Our target is subunit III of the cbb3-type cytochrome c oxidase from Sphingomonas sp. YR710, or possibly one domain of it. The site combines an N-terminal loop with several helical segments, and the binder is an antibody Fv, numbered sequentially along each chain.

Target: MKNKQSPSPSGFHPSREPTHLTPTIMSRKTGWSVPYCSMMLTGARKVPLERAIIIYETTGAKMGPLKDATDAEIAALCHYAHGHSG

Starting design: VH: EVHLVESGGALVKPGGSLKLSCAASGFDILRMETSWVRQTPDKRLEWVATISAYSGVTYYPDSVKGQFTISRDNAKNTLYLQMSSLKSEDTAMYYCSISSWIYGSYWGQGTSVTVSS VL: DVLMTQTPLSLPVSLGDQASISCKSSQSLLDSDVDSDLEWYLQKPGQSPKLLVYKVSERESGVPDRFSGSGSGTDFTLKISRVEAEDLGTYYCFQFYLDHGAFGGGTKLEIK

Modelled complex:
């Protein structure tokens, strides 16, 4: 469901994720090198939770420990990570 | 709520320099791809700079490459645009914006830059 | 750089008319190595641009269903099925291809 609550500017909205996540797109969104992104996408490199949260925040993709999580569960983790980083 | 406020626009002589600021609230600017877009007096929109989330990789069109520098101060949650060697064609309203799958699309109200003798 | 060519420059309509705005990219947006997210913005007088459509055809939250985007490759269209007074303003397409972004030149939707 792509319906965002219209009057809330801070509402969770998955509308901006890439159509297809490639190493080049992931590199642009995260700022990490193309080879590093490629290794995570192919499974050649494990995706730790901190990196999985960044990938979700920047691309909408669910990787590593977040693969089977719901958007609500990940949104709670993103809120916690923002509070910790601040 | 997401809020972007640009400042620093001014009247500047040709060849001069100016630094614009964009104060952000409601999100951590480190975690978001953020951009500057300008609107010239003829109402054309021109993308002029982007900085990626986290690593801070910067992108510019050829028209301003070497002239403009996008940067951010994560502690102040503020985006900057350093402009140098200003020309009359740089006269515009300058907006900061985010485009984020979490937050959607947000623009500030803009800050006006005029380059004139 | 990518060039986005938008037509018409001015589109006079009567309220209730259908309106159609075209945007053509100098570079195909179907490249699988590039984000193909073609966007449409509306700017009303005195306001900042606001996103209407992303990913070619997806409406942003709060955007009425009379707005529809379509297209592929290099050719894209925004249609408004029944123009209302609140739809008046200037429309822009936008695409970020590889490491460069480009706006179309704008289409002013105005009353005849």
């Amino acid at each position: 469901m792509k319906n965002k609550q219209s009057p809330s500017p801070s509402g969770f909205h998955p509308s901006r994720e890439p159509t297809h996540l490639t190493p080049t797109i992931m590199s642009r969104k995260t700022g990490w090198s193309v080879p590093y992104c490629s290794m995570m996408l192919t499974g050649a490199r494990k995706v730790p939770l901190e990196r999985a949260i960044i990938i979700y925040e920047t691309t909408g993709a669910k990787m590593g420990p977040l693969k089977d999580a719901t958007d609500a569960e990940i949104a709670a983790l993103c809120h916690y990570a923002h509070g910790h980083s601040g | 709520e997401v809020h972007l406020v640009e400042s620093g626009g001014a009247l500047v002589k040709p060849g001069g320099s100016l630094k614009l600021s964009c104060a952000a609230s409601g999100f951590d600017i480190l975690r978001m791809e953020t951009s500057w877009v300008r609107q010239t007096p003829d109402k054309r929109l021109e993308w002029v700079a982007t900085i990626s989330a986290y690593s801070g990789v910067t992108y510019y069109p050829d028209s301003v490459k070497g002239q403009f520098t996008i940067s951010r101060d994560n502690a102040k949650n503020t985006l900057y645009l350093q402009m140098s060697s200003l020309k009359s064609e740089d006269t515009a309203m300058y907006y900061c914006s985010i485009s984020s799958w979490i937050y959607g699309s947000y623009w500030g109200q803009g800050t006006s830059v005029t380059v004139s003798s | 750089d990518v060039l986005m060519t938008q037509t018409p420059l001015s589109l006079p309509v009567s309220l209730g008319d259908q309106a159609s705005i075209s945007c053509k990219s100098s570079q195909s947006l179907l490249d699988s190595d590039v984000d193909s997210d073609l966007e449409w913005y509306l700017q009303k007088p005195g306001q900042s641009p606001k996103l209407l459509v992303y990913k070619v055809s997806e409406r942003e939250s709060g955007v009425p269903d009379r707005f529809s985007g379509s297209g592929s490759g290099t050719d894209f269209t925004l249609k408004i099925s029944r123009v209302e007074a609140e739809d008046l303003g200037t429309y822009y397409c936008f695409q970020f291809y590889l490491d460069h972004g480009a706006f179309g030149g704008g289409t002013k939707l105005e009353i005849k």

At the start, VH R31 and VH E33 form salt bridges with target E57 and R28, while VH W101 and VH I102 lie against the target's loop and a neighboring helix. All structures and binding effects here are computed, and only experiments could confirm them.

## Variant 1

We begin with VH D28E/W101Y and VL S36R. VH W101 packs against target F12, P14, R16, Y56, T59 and G60 and hydrogen-bonds to the backbone of Y56 and E57; the other two make no lasting contact.

Computed binding goes up, and we keep these mutations. VH Y101 lies against target R16, E17, P18, Y56, T59 and G60, while VH E28 hydrogen-bonds to target H82, perhaps thanks to its longer reach. VL R36 stays unengaged. Either VH mutation could explain the gain.

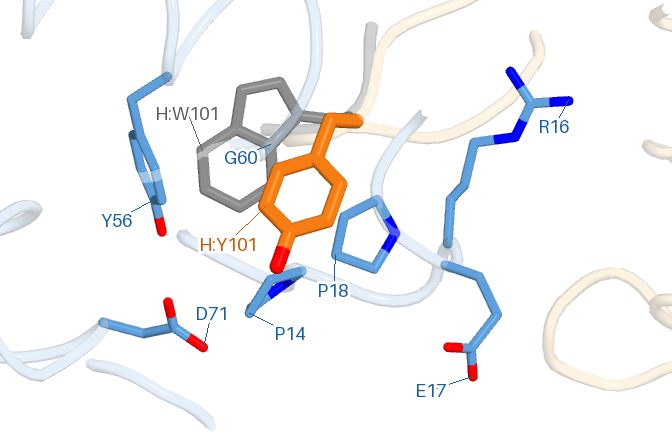
VH W101Y near target R16, E17, P18 and Y56, with the old side chain gray, the new one orange and the target blue. In every panel, a dashed line is a polar contact in that particular model; only those that persist from model to model count as bonds in the text.

## Variant 2

Next comes VH R31Q/A53H/Y101K. VH R31 pairs with target E57 and both packs and hydrogen-bonds with H82, VH A53 grazes target T30 and T58, and VH Y101 fills the patch we just saw.

This ranks worse than the best design so far. The antibody docks differently, with VH H53 against target E57 and the other new residues hardly engaged. Losing both a salt bridge and a broad ring probably unseats it.

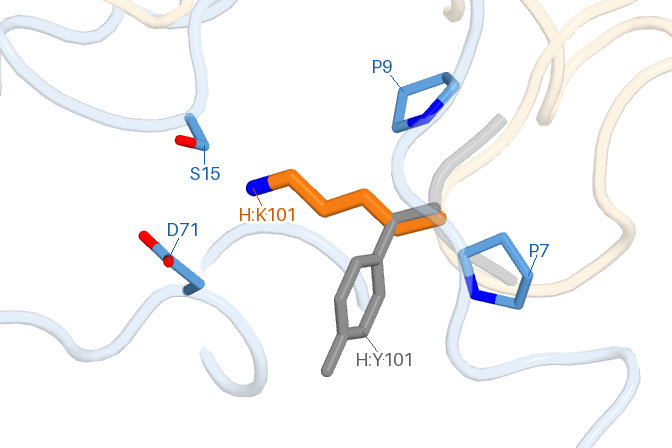
VH Y101K near target P7, P9 and S15, with the old binder overlaid on the new pose.

## Variant 3

With VH Y101W/Y103E and VL D37N, tryptophan returns to the patch around target Y56. VH Y103 only brushes target G11 and H13, and VL D37 has no stable partner.

The modelled interface deteriorates. In a shifted pose, VH W101 contacts target F12, E17, Y56 and G60 but misses R16, P18 and T59. VH E103 finds no partner, and VL N37 skims target R16. The larger ring may fit less well.

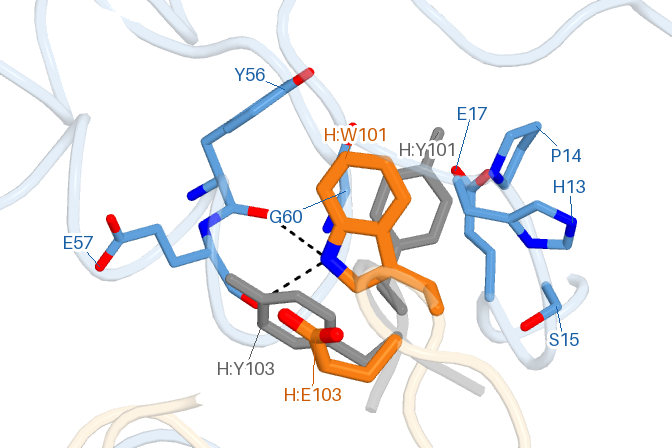
VH Y101W/Y103E near target H13, E17, Y56 and G60.

## Variant 4

Now take VH R31H/V57I and VL K55R. VH R31 holds target E57, VH V57 rests on target G31, and VL K55 hydrogen-bonds to the backbone of target E17.

The variant scores below the best design so far. VH I57 still covers target G31 and VH H31 still meets target H82, but the E57 salt bridge and the E17 bond disappear. A new bridge from VH E33 to target K29 apparently cannot compensate.

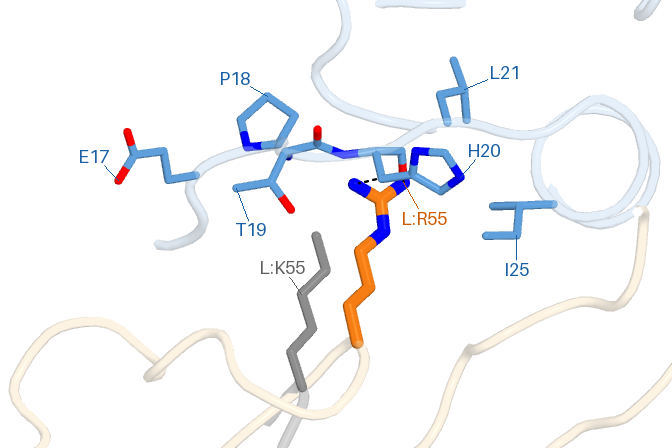
VL K55R beside target E17, P18 and T19.

## Variant 5

Here we have VH R31Y/S55N and VL D33L. Alongside the arginine's bridge to target E57, VH S55 hydrogen-bonds to the backbone of target T30, and VL D33 grazes target T22 and I25.

Computed binding goes down. The pose moves, and although VH Y31 packs on target H82 and VH N55 on target G31, the bridge and the backbone bond are gone. Packing alone seems a poor substitute.

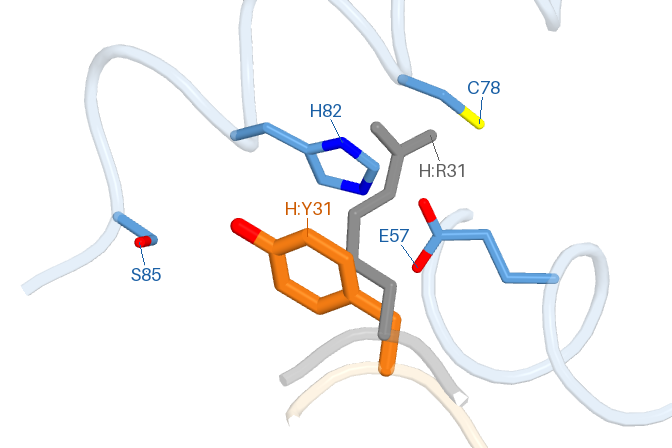
VH R31Y among target E57, C78, H82 and S85.

## Variant 6

Consider VH E28T with VL Y54R/F96L. VH E28 bonds to target H82, VL Y54 lies on target R16 and E17 and bonds to the latter's backbone, and VL F96 packs against target R28.

The combination is computed to be unfavorable. VL L96 keeps its contact, but VH T28 loses the hydrogen bond and VL R54 disengages. As the pose shifts, VL E60 loses its salt bridge to target R16. An arginine placed near R16 may be repelled.

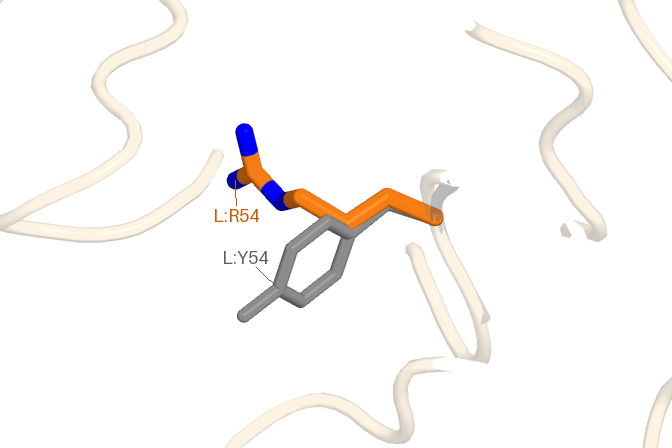
VL Y54R, with the old binder overlaid on the new pose and no target residue close enough to draw.

## Variant 7

We turn to VH Y54H/I102S and VL D35A. VH Y54 packs on target I54 and hydrogen-bonds to E57, VH I102 touches target F12 and E57, and VL D35 rests on target I25.

This one ranks worse. VH S102 adds hydrogen bonds to the backbone of target H13 and E57, but VH H54 loses the E57 bond and VL A35 scarcely reaches target I25. The new bonds may not repay those losses and the reduced nonpolar surface.

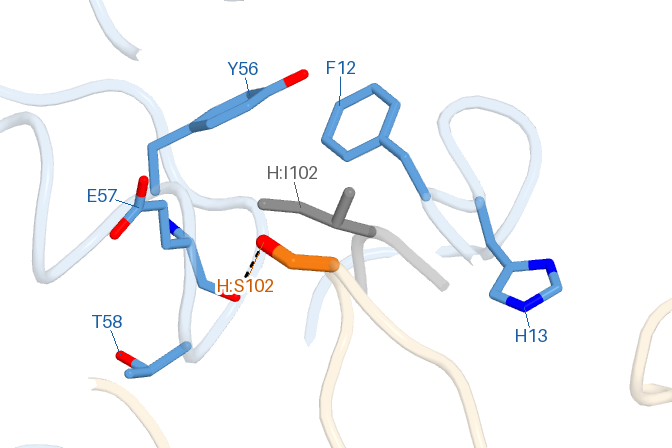
VH I102S beside target F12, H13, Y56 and E57.

## Variant 8

In VH R31K/Y103R with VL D35P, the partner of target E57 stays positive. VH Y103 sits lightly by target G11 and H13, and VL D35 contacts target I25.

It scores below the best design so far, and no reliable pose emerges. Lysine lacks arginine's flat, forked tip, and proline constrains a loop, but we cannot tell what matters here.

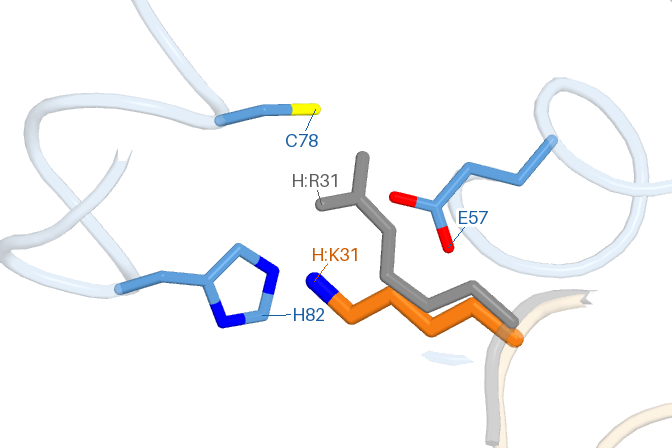
VH R31K near target E57, C78 and H82.

## Variant 9

Next, VH R31F/I102T and VL Y54E replace the arginine at target E57, the isoleucine at target F12 and the tyrosine over target R16 and E17.

Computed binding falls sharply. The docking is too uncertain to interpret, though phenylalanine cannot supply the arginine's salt bridge.

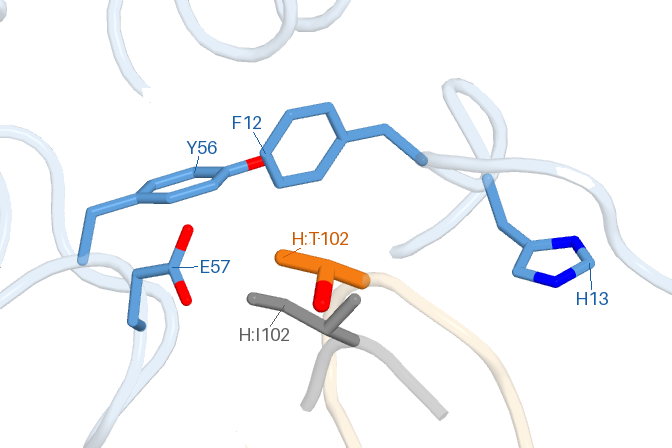
VH I102T near target F12, H13, Y56 and E57.

## Variant 10

Now we try VH R31P/S99G and VL L98G. Whereas VH R31 grips target E57 and H82, VH S99 merely brushes target R16, and VL L98 target R28.

The modelled interface deteriorates. The pose shifts, all the new residues make only glancing contact, and VH Y101 leaves target P18. The missing salt bridge is again a plausible cause.

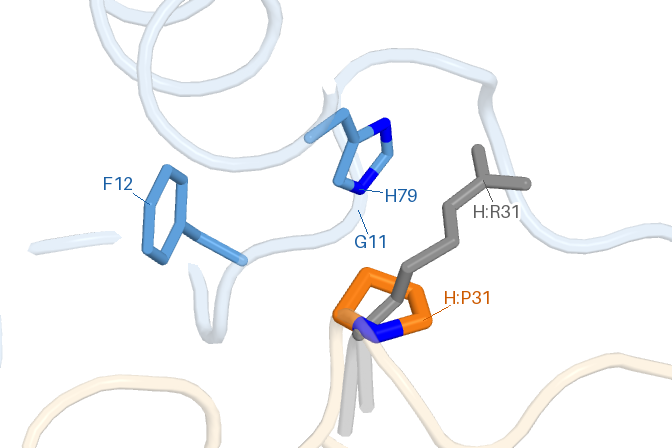
VH R31P near target G11, F12 and H79, with the old binder overlaid on the new pose.

## Variant 11

Take VH I102L with VL E58N/F96S. VH I102 packs on target F12 and E57, VL E58 lies against the like-charged target E17, and VL F96 covers target R28.

The result is computed to be unfavorable. VH L102 keeps only target F12, both VL replacements disengage, and the shifted pose breaks the bridge from VH E33 to target R28. These losses probably outweigh any relief from repulsion.

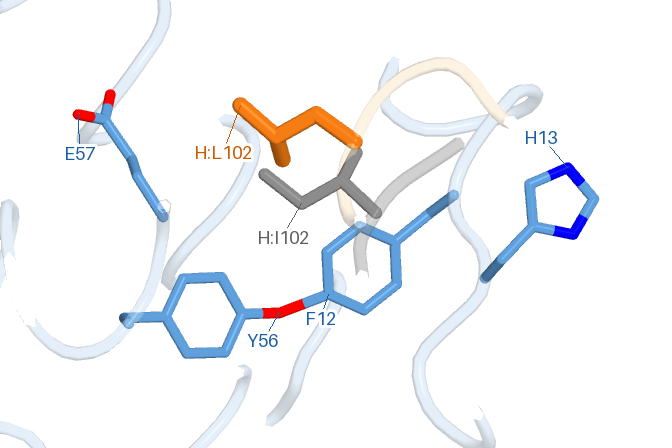
VH I102L beside target F12, H13, Y56 and E57.

## Variant 12

The mutations here are VH S55T/Y59V and VL D33Y. VH S55 contacts target T30 and G31, while VH Y59 grazes target R28 and VL D33 skims target T22 and I25.

Computed binding goes down. Yet VH T55 keeps the backbone bond and adds packing on target T30, and VL Y33 settles on target T22. VL F96 does lose target R28, but the contacts offer no clear explanation.

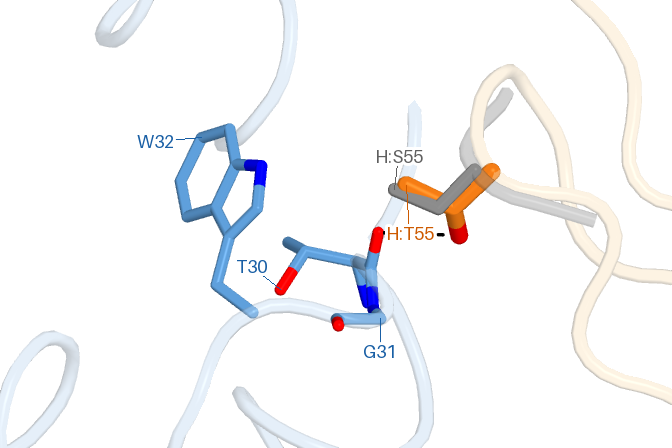
VH S55T beside target T30, G31 and W32.

## Variant 13

With VH A53P/Y54G/S99G, we replace the tyrosine that holds target I54 and E57, plus light contacts to target T30, T58 and R16.

This ranks far worse, with no dependable pose. Removing the ring while changing backbone flexibility in two loops may disrupt the binding surface.

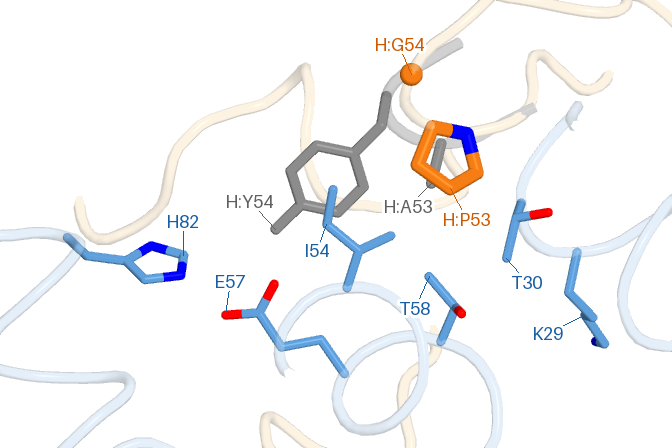
VH A53P/Y54G near target T30, I54, E57 and T58.

## Variant 14

Next is VH S55T/Y101S with VL F96Y. The old residues contact, respectively, target T30 and G31, the patch around target Y56, and target R28.

The variant scores below the best design so far. VL Y96 gains a hydrogen bond to target R28, but VH T55 loses its bond to target T30, and VH S101 holds only target T59. Serine is probably too small to cover this patch.

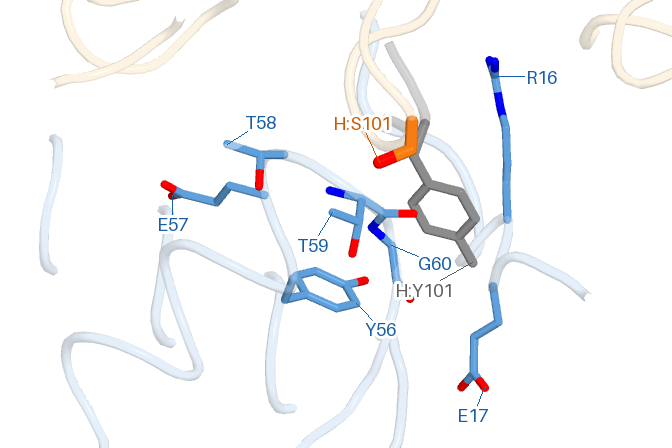
VH Y101S near target R16, Y56, T59 and G60.

## Variant 15

Consider VH S52N/S100N/Y101F. VH S52 grazes target T30 and G31, VH S100 grazes target R16, and VH Y101 spans the patch from target R16 to G60.

The modelled interface improves, and this becomes the best design so far. VH N52 hydrogen-bonds to both side chain and backbone of target R28, and VH N100 to the backbone of target E57. VH F101 keeps the tyrosine's packing, so the hydroxyl looks dispensable. The amides likely help by reaching farther than serine, though neither is tested alone.

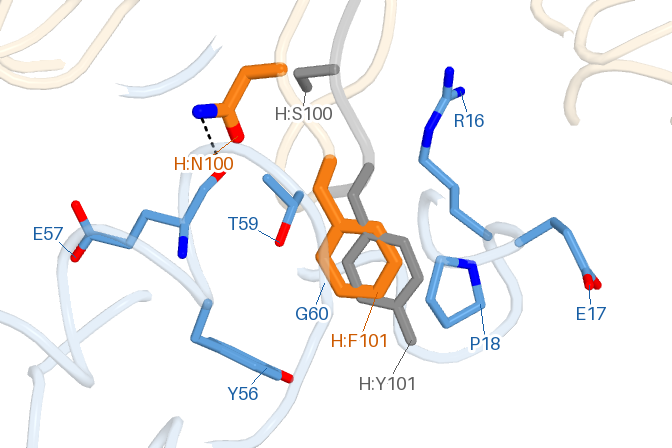
VH S100N/Y101F among target R16, P18, Y56 and E57.

## Variant 16

On that background come VH Y103Q and VL F96Y/L98A. VH Y103 now packs on target G11, VL F96 on target R28, and VL L98 brushes target T24 and R28.

Computed binding drops. VH Q103 makes a backbone hydrogen bond with target G11, but the pose shifts and target R28 loses the VL ring, the VH E33 bridge and its side-chain bond to VH N52. Loosening that cluster is the likely cost.

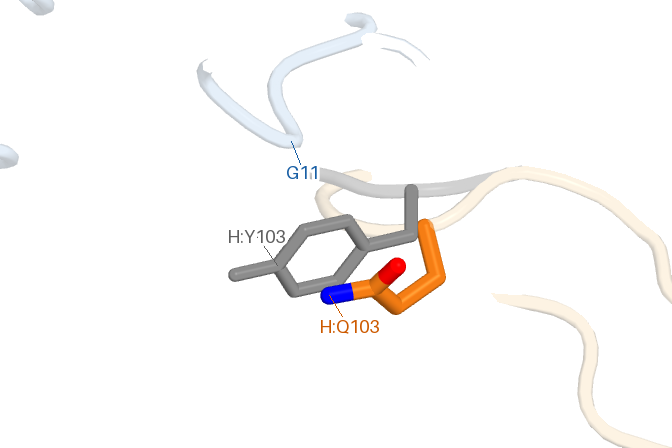
VH Y103Q beside target G11, with the old binder overlaid on the new pose.

## Variant 17

Now we look at VL S32E/Y54Q/L98G. VL S32 skims target T22 and I25, VL Y54 packs on target R16 and bonds to the E17 backbone, and VL L98 lightly touches target T24 and R28.

This ranks better, and we carry it forward. VL E32 packs on target T22, while VL Q54 lets go. In the shifted pose, VH Y59 bonds to the backbone of target R28, VH F101 bonds backbone to backbone with target E57, and VL E58 no longer crowds target E17. The gain may come from this reseating, since VL L98G also appears in a lower-ranked variant.

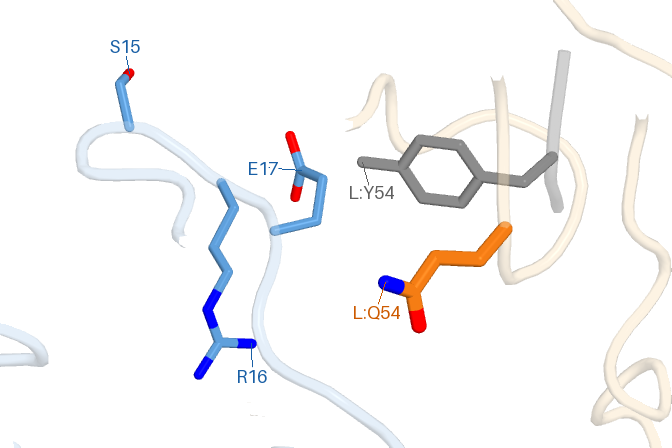
VL Y54Q near target S15, R16 and E17.

## Variant 18

Here the mutations are VH N52H/I102K/S105H. VH N52 bonds to target R28, VH I102 now nestles against target Y56, E57, A75 and C78, and VH S105 has no lasting contact.

The modelled interface deteriorates greatly. VH H52 keeps the backbone bond to target R28 but loses the side-chain one. As the pose shifts, VH K102 touches only target F12 and VH F101 leaves target Y56. A charged side chain probably suits the isoleucine's largely nonpolar niche poorly.

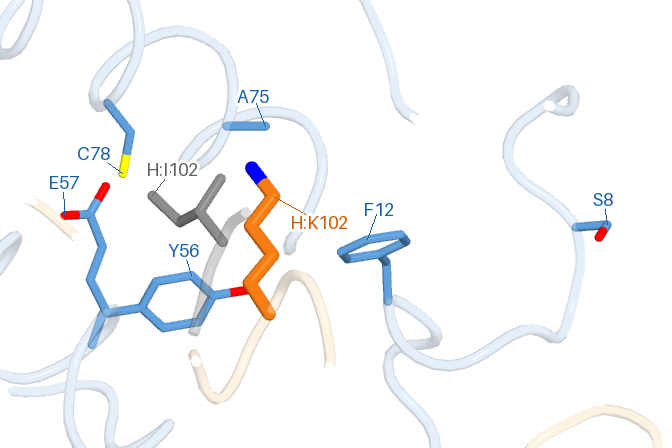
VH I102K near target F12, Y56, A75 and C78.

## What the predictions favor

The best design overall is variant 17, which ranks far better than the start and has a confidently predicted interface. It carries VH D28E/S52N/S100N/W101F and VL S32E/S36R/Y54Q/L98G.

Final design: VH: EVHLVESGGALVKPGGSLKLSCAASGFEILRMETSWVRQTPDKRLEWVATINAYSGVTYYPDSVKGQFTISRDNAKNTLYLQMSSLKSEDTAMYYCSISNFIYGSYWGQGTSVTVSS VL: DVLMTQTPLSLPVSLGDQASISCKSSQSLLDEDVDRDLEWYLQKPGQSPKLLVQKVSERESGVPDRFSGSGSGTDFTLKISRVEAEDLGTYYCFQFYGDHGAFGGGTKLEIK

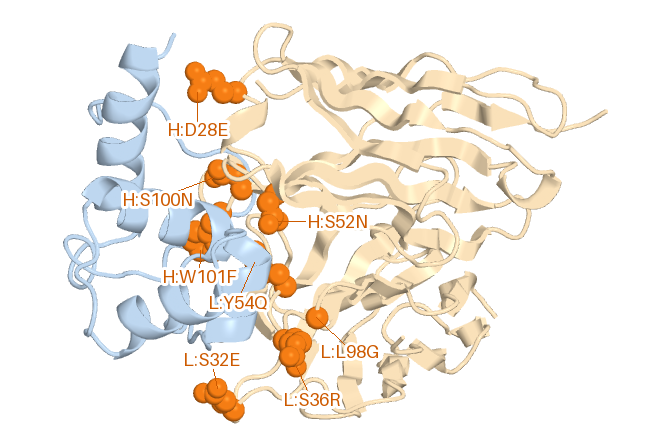
The final complex, with the target pale blue, the binder pale orange and side chains that differ from the start as orange spheres.

Since mutations always come in groups, these preferences are inferences. The predictions favor surrounding target E57 with an arginine at VH 31, a hydrogen-bonding tyrosine at VH 54 and an asparagine at VH 100. Target R28 wants a negative charge at VH 33, an amide at VH 52 and aromatic packing from VH Y59 and VL F96.

Around target Y56, the models prefer phenylalanine or tyrosine at VH 101 and isoleucine at VH 102. At the edge, VL D31, E32 and V34 meet target T22, while the ring at VL 54 can be given up.

Avoid replacing VH R31, putting small polar or charged residues at VH 101 and 102, or loosening the hold on target R28. Extra contacts elsewhere, even a salt bridge to target K29, do not rescue predicted binding when these anchors weaken.